Q: The target is an orphan protein from Pseudoalteromonas tunicata, possibly a single domain of it: MKKTDKKMNTAVIKQLNALCDELTFTLTGFRYVSHTLEAKSTQYAITVLLYFDTPENKDAAQLKKGEIVALIQSLLLPTGLTVNEKEIKWLIE

The starting nanobody, numbered sequentially along its chain, is: QVQLVESGGGLVQAGGSLRLSCAASESISSFFAMGWFRQAPGPEREFVATIFDEGDITYYRNSVKGRFTISRDNAKNTVYLQMNNMKPEDTAVYYCAASRTFPSAPREGFDYWGQGTQVTVSS

This is the structural model for those sequences.
Amino acid sequence: MKKTDKKMNTAVIKQLNALCDELTFTLTGFRYVSHTLEAKSTQYAITVLLYFDTPENKDAAQLKKGEIVALIQSLLLPTGLTVNEKEIKWLIE
Amino acid sequence: QVQLVESGGGLVQAGGSLRLSCAASESISSFFAMGWFRQAPGPEREFVATIFDEGDITYYRNSVKGRFTISRDNAKNTVYLQMNNMKPEDTAVYYCAASRTFPSAPREGFDYWGQGTQVTVSS
Repeated sequence: MKKTDKKMNTAVIKQLNALCDELTFTLTGFRYVSHTLEAKSTQYAITVLLYFDTPENKDAAQLKKGEIVALIQSLLLPTGLTVNEKEIKWLIE
Repeated sequence: QVQLVESGGGLVQAGGSLRLSCAASESISSFFAMGWFRQAPGPEREFVATIFDEGDITYYRNSVKGRFTISRDNAKNTVYLQMNNMKPEDTAVYYCAASRTFPSAPREGFDYWGQGTQVTVSS
């Protein structure tokens, strides 16, 4: 694993911990955030994983999808990664 | 063949503390992530904490944040979970897990698992 890949992963984790703090405050039933980061030849592919306690709470959170996507984009801006709806997975623990 | 062996489980009163250890059969610096999961009777195995290589960056389940601390000692090939201010809902079998997949945070990405250690919190 390259040193630059570890630095990117660390930067992502830092920003996603801030996301976790915000979502814990604003979303009923939110449990934790996780991610994957795959190094491609010229860029990274990221997936952001959001975990909820029940399908009902996950579905309620998805009604706020536009706000949550915008928050993730803002938090990840320092990393240079672009995240849209397709890179976000909404899961039950 | 990677082996992870948990220890330190037991019975504790609510509000008490325990420290779990996970000894690895090879250098823990070979993993990109190590973590703790737990399973109570009935429900599926749930995430507790992850620590990434170099030891300073972590994820926590929000219900344990501020109470639990994951750490590692590369010299001892051991990952720890310090559990403070324990509550009855922390009662579970705790599993150590490790991943070589870069980067890994989701539970499906953990390839190596320990046998588990029972933690019981009495009210």

A: All structures and effects on binding here are model predictions, with no assay behind them.

Q: What does A105P do in the binder's CDR3?

A: The variant ranks far lower than the start. Ala105 only grazes the target's strand residues Ser34 and His35, and with proline the complex cannot be modelled reliably. Proline restricts the backbone, which may disturb the loop in this design.

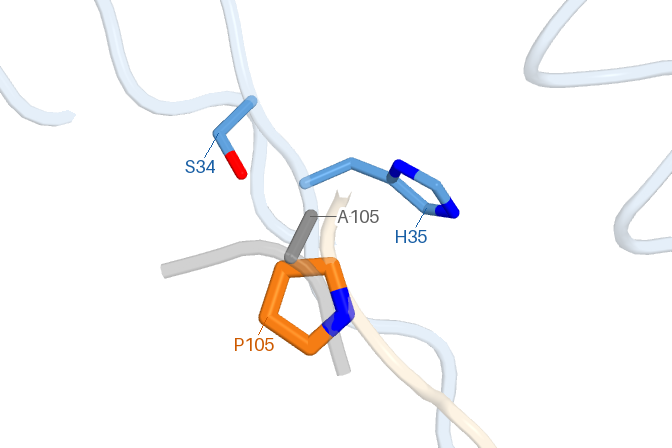
A105P beside target Ser34 and His35, with the old side chain gray, the new one orange and target residues blue. The close-ups each come from a single predicted structure, whose polar contacts are dashed; the text follows the consensus of the predictions, so the two can differ.

Q: And T58R, in CDR2?

A: The modelled interface deteriorates sharply. Position 58 hydrogen-bonds to the target's Asn17 through the backbone, both before and after, so the contacts do not explain the drop. A long, positive side chain may be unwelcome near this lysine-rich helix.

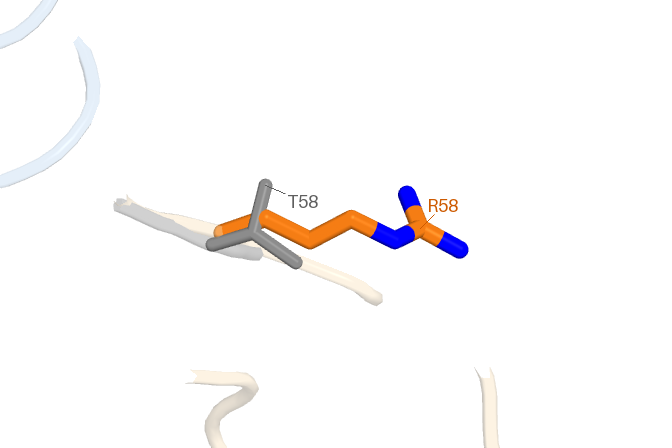
T58R, with no target residue close enough to be drawn.

Q: How does P103D fare in CDR3?

A: It is expected to reduce affinity greatly. Pro103 rests against the target's Thr36 and Leu37, whereas aspartate only skims that area. The binder gains contacts elsewhere, with target Asn9, Thr10 and Tyr32, but its Ile57 and Tyr59 both leave target Ile13, and Tyr59 also leaves Ser34. A charge is probably a poor substitute for the nonpolar ring.

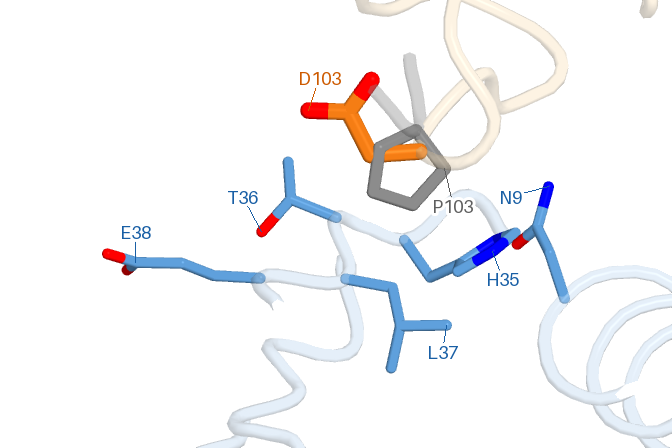
P103D with target Asn9, His35, Thr36, Leu37 and Glu38.

Q: What about P103V+A105P?

A: This ranks far below the incumbent, which is still the starting design. No dependable binding arrangement emerges to replace Pro103's contacts with target Thr36 and Leu37. A105P has that effect alone, so the pair says little about valine.

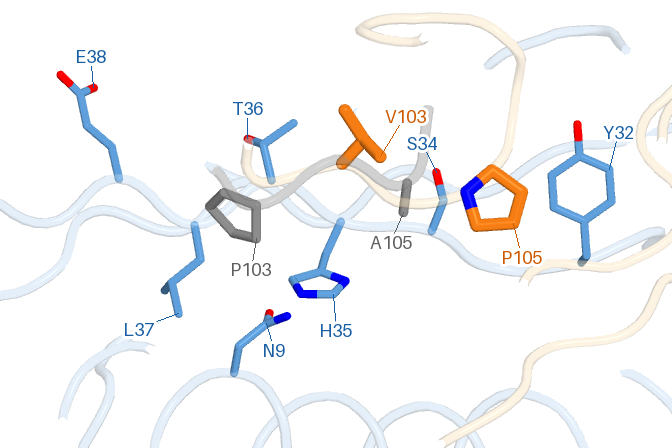
P103V+A105P with target Asn9, Tyr32 and the stretch from Ser34 to Glu38.

Q: What happens with F52W in CDR2?

A: Predicted affinity falls steeply. Phe52 makes a hydrophobic contact with Ile13 on the target's helix, and with tryptophan the binder's placement becomes uncertain. The larger ring may not fit the same space.

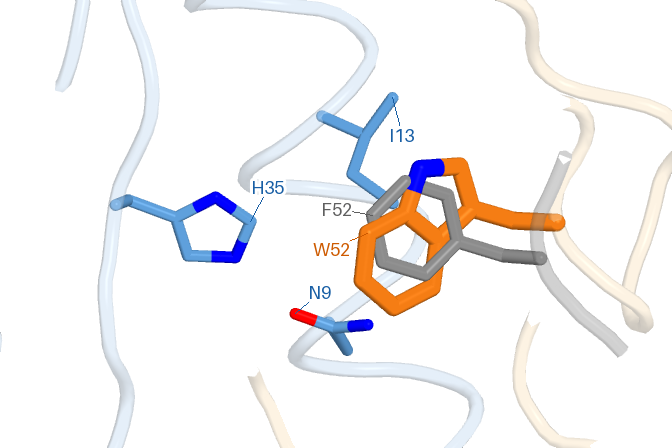
F52W with target Asn9, Ile13 and His35.

Q: And R107G in CDR3?

A: The variant ranks lower. Arg107 lies against the target's Glu93, while glycine makes no lasting contact. Losing a positive side chain beside an acidic residue, or loosening the loop, could account for it.

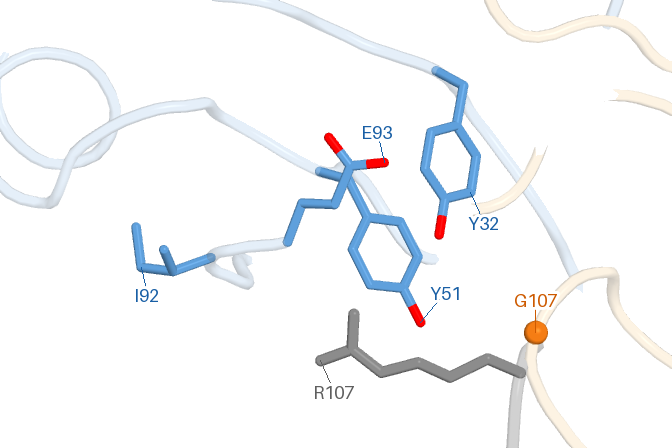
R107G with target Tyr32, Tyr51, Ile92 and Glu93.

Q: How does the CDR3 pair F102Y+A105K do?

A: The modelled interface deteriorates badly. Phe102 touches the target's Met1, Asp5 and Asn9; tyrosine instead sits against Asn9 and His35, hydrogen-bonding to the former and, backbone to backbone, to the latter. Lys105 trades alanine's faint strand contact for a salt bridge with target Asp21, and binder Tyr59 loses target Leu16. The new polar bonds may come at the price of a less favorable overall fit, though neither mutation can be singled out.

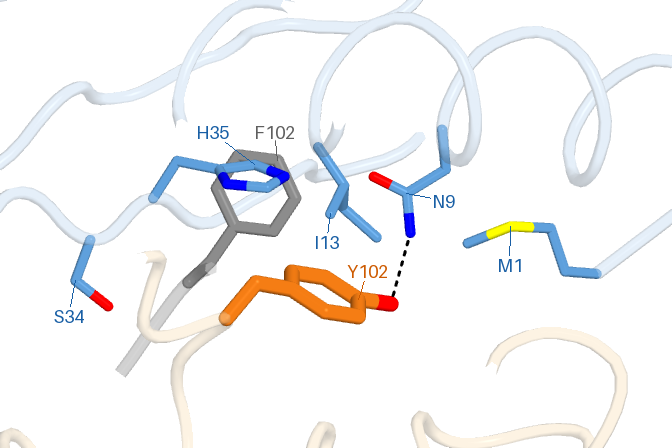
F102Y with target Met1, Asn9, Ile13, Ser34 and His35, the old binder laid onto the new pose.

Q: What comes of F52L+S104R, spanning CDR2 and CDR3?

A: A large reduction in affinity is expected. Before, Phe52 leans on target Ile13 and Ser104 just brushes target His35; afterwards, the complex has no trustworthy prediction. Either the lost ring or the bulky new charge could be responsible.

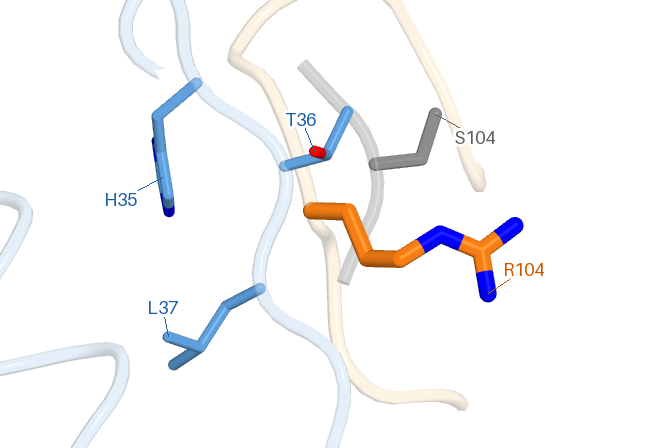
S104R with target His35, Thr36 and Leu37.

Q: And F32Y+I57V, in CDR1 and CDR2?

A: This variant ranks higher and becomes the incumbent. Binder Tyr32 keeps phenylalanine's contact with target Met1 and also reaches Lys6, which binder Asp53 no longer lies snugly against. Val57 keeps isoleucine's contacts with target Thr10 and Ile13 and adds Lys14. Both mutations preserve the character of the side chain and may seat the helix better, but their contributions cannot be separated.

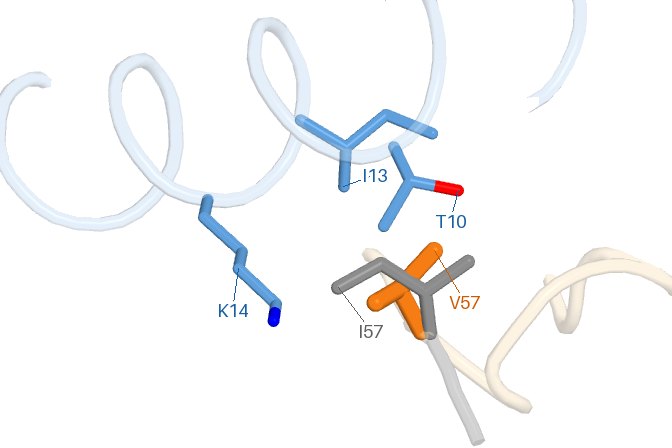
I57V with target Thr10, Ile13 and Lys14.

Q: What does Y32W+F52L do in those same loops?

A: It ranks far lower. In the incumbent, binder Tyr32 meets target Met1 and Lys6, and Phe52 meets Ile13; the variant cannot be placed with any certainty. F52L again accompanies such a result, which makes it a suspect, but it has a partner each time.

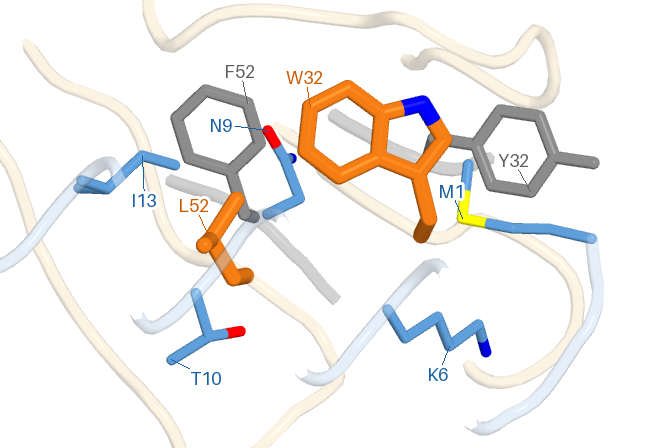
Y32W+F52L with target Met1, Lys6, Asn9, Thr10 and Ile13.

Q: How about G55E+T58A in CDR2?

A: The modelled interface improves, and both mutations are carried forward. Gly55 has no stable contact, whereas glutamate lies along the target's Thr10 and forms a salt bridge with Lys14. Ala58 retains the backbone hydrogen bond to target Asn17, which evidently does not need threonine. An acid facing a basic helix is a plausible source of the gain, though the two changes arrive together.

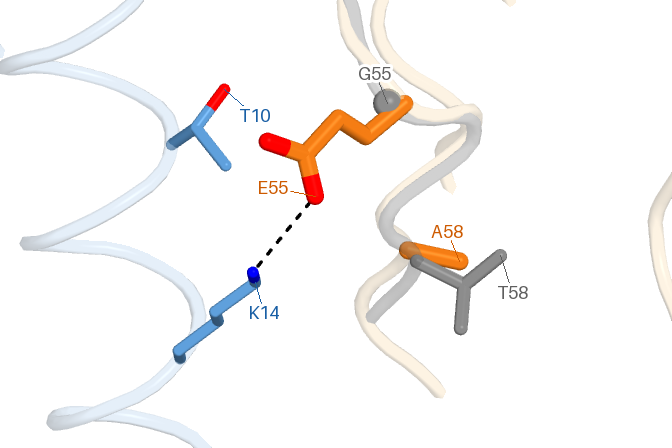
G55E+T58A with target Thr10 and Lys14.

Q: What does A105P do on this incumbent?

A: Here it is expected to enhance affinity, and it is kept. Position 105 itself merely swaps a light touch on target Ser34 for one on Tyr51. The larger changes lie elsewhere: binder Tyr32 gains contact with target Lys6 and a hydrogen bond to Asn9, and binder Glu54 forms a salt bridge with Lys7, while binder Tyr59 leaves Asn17. Proline probably acts through loop shape and binder placement. The same mutation ranks far lower on the starting design, so its effect depends on the surrounding sequence.

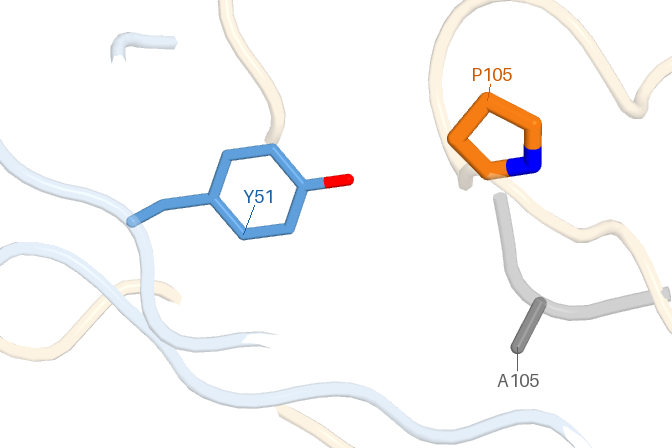
A105P with target Tyr51, the old binder laid onto the new pose.

Q: And E55D in CDR2?

A: Predicted affinity drops sharply. Aspartate still touches target Thr10 but loses the salt bridge to Lys14, presumably because it is one carbon shorter. Binder Glu54 also loses its bridge to Lys7, and the framework residues Asn62 and Lys65 lose contact with target Phe30 and Asn17 respectively. Keeping the charge is not enough.

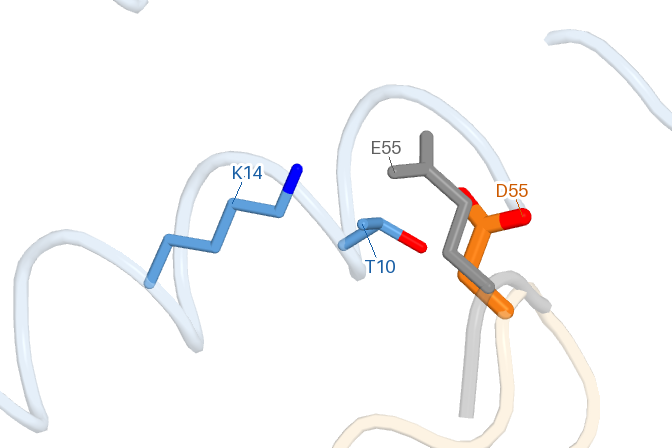
E55D with target Thr10 and Lys14.

Q: What about E55T?

A: It ranks lower than the incumbent. Threonine holds neither Thr10 nor Lys14 of the target. Binder Tyr32 loses Lys6 and its hydrogen bond to Asn9, and Glu54 loses its bridge to Lys7, although binder Lys65 gains a hydrogen bond to the backbone of Asn17. Both replacements suggest that position 55 needs length as well as charge; the contacts do not show why aspartate costs more.

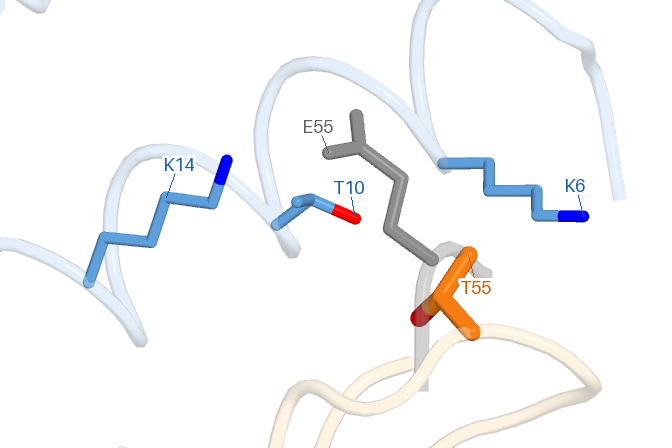
E55T with target Lys6, Thr10 and Lys14.

Q: How does F102V+P105I fare in CDR3?

A: The modelled interface deteriorates greatly. Phe102 now sits against target Asn9 and His35, bridging helix and strand, whereas valine touches only Met1. Ile105 grazes target Leu49 and Tyr51, adding little to proline's contact. The bridge from binder Glu54 to Lys7 disappears, as do framework contacts with target Phe30 and Asn17. Losing either the aromatic ring or proline's rigidity could explain this.

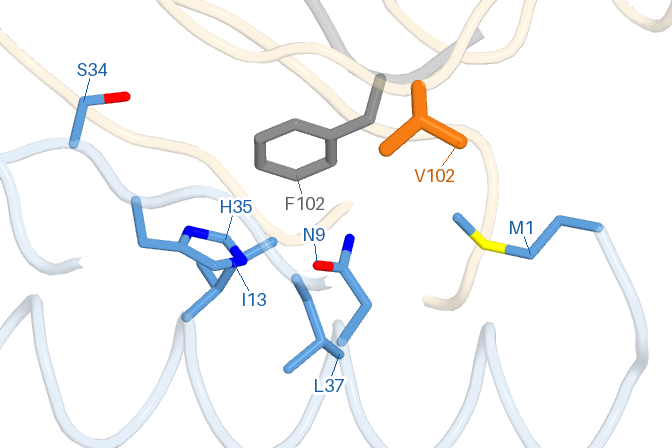
F102V with target Met1, Asn9, Ile13, Ser34, His35 and Leu37.

Q: And F102K by itself?

A: That is expected to reduce affinity substantially. Lysine gives up target Asn9 and His35 and finds no steady partner. Binder Tyr32 leaves Lys6, and Glu54 loses both its bridge to Lys7 and its backbone hydrogen bond to Thr10. A flexible, positive chain seems a poor stand-in for a flat ring beside this basic helix.

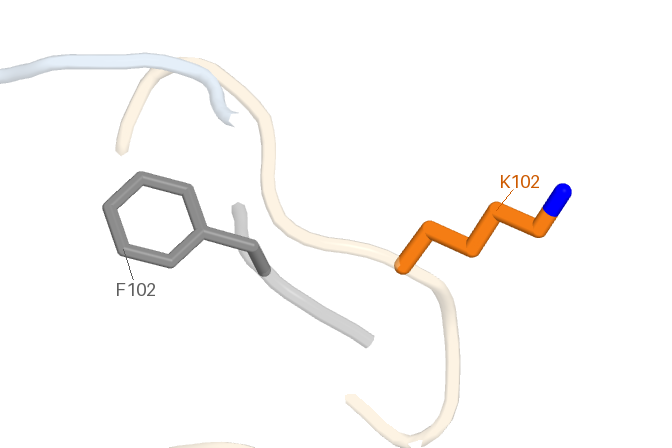
F102K, with the old binder laid onto the new pose and no target residue close enough to be drawn.

Q: What happens with F52W+D53L in CDR2?

A: The variant ranks far lower. Trp52 keeps the contact with target Ile13, but Leu53 forfeits aspartate's salt bridge to Lys6 and engages nothing consistently. Binder Tyr32 loses Lys6 and Glu54 loses its bridge to Lys7, while binder Glu55 shifts onto Lys6 and framework Glu46 and Phe47 engage target Glu93. The lost charge pairs probably matter, but F52W alone also does poorly on the starting design, so leucine cannot take all the blame.

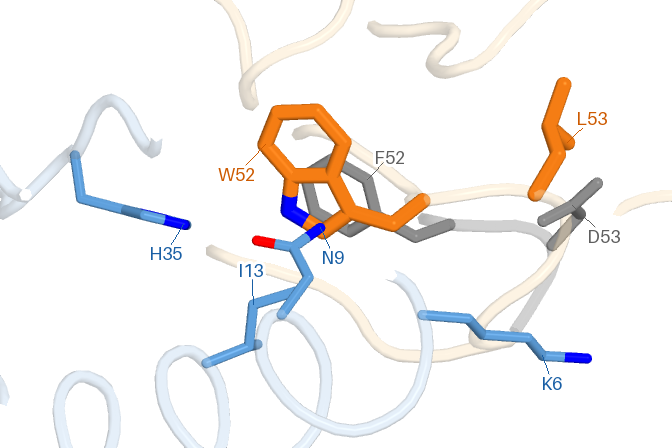
F52W+D53L with target Lys6, Asn9, Ile13 and His35.

Q: And Y32N+S104Y, in CDR1 and CDR3?

A: The modelled interface deteriorates markedly. Binder Asn32 loses tyrosine's hold on target Met1, Lys6 and Asn9. Tyr104 replaces serine's light contacts along the strands with closer ones to target Met1, Asn9 and Leu37. Binder Glu54 loses its bridge to Lys7, Asn62 leaves target Phe30, and contacts around target Asn17 rearrange. A ring at 104 apparently does not make up for the one removed at 32, and may itself crowd the site.

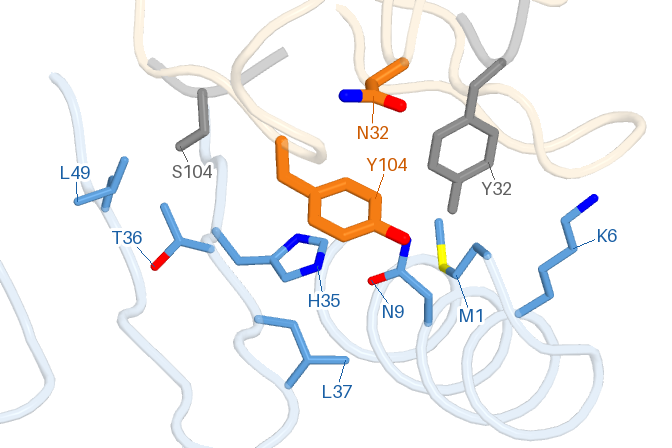
Y32N+S104Y with target Met1, Lys6, Asn9, His35, Thr36, Leu37 and Leu49.

Q: Which design is best overall?

A: The one carrying F32Y+G55E+I57V+T58A+A105P. It ranks far higher than the start, and its interface is predicted with confidence: QVQLVESGGGLVQAGGSLRLSCAASESISSFYAMGWFRQAPGPEREFVATIFDEEDVAYYRNSVKGRFTISRDNAKNTVYLQMNNMKPEDTAVYYCAASRTFPSPPREGFDYWGQGTQVTVSS

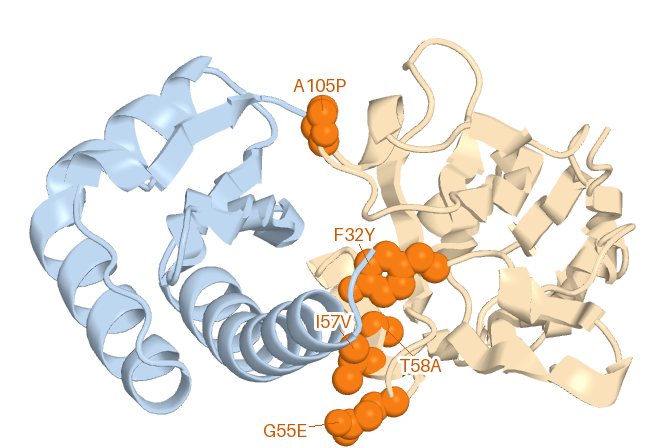
The whole final complex, with the target pale blue, the binder pale orange and the side chains that differ from the start as orange spheres.

Q: What does this target want from a binder?

A: The predictions favor an acidic CDR2 facing the target's lysine-rich helix. Binder Asp53, Glu54 and Glu55 pair with Lys6, Lys7 and Lys14 respectively, and position 55 does best with glutamate's reach. Beside them, binder Phe52, Val57 and Tyr59 cover target Ile13 with nonpolar surface, and Tyr59 extends to the neighboring strand and hydrogen-bonds to His35. Position 58 bonds through its backbone and can stay small.

Aromatic rings are favored at the binder's Tyr32, against target Met1, Lys6 and Asn9, and at Phe102, between Asn9 and His35. The framework also contributes, though it is never varied: Arg61 pairs with target Glu93, Lys65 pairs with Asp21, and Asn62 hydrogen-bonds to Thr24 and the backbone of Phe30 and Arg31.

In CDR3, the predictions favor keeping Pro103 and Arg107, with proline at 105 helping only in the design that already has the CDR1 and CDR2 mutations. They disfavor positive side chains at 58 and 102, aspartate at 103 and shorter residues at 55. Every variant that replaces Phe52 or enlarges Ser104 also ranks far lower, though mostly alongside another mutation, so both are best left as they are.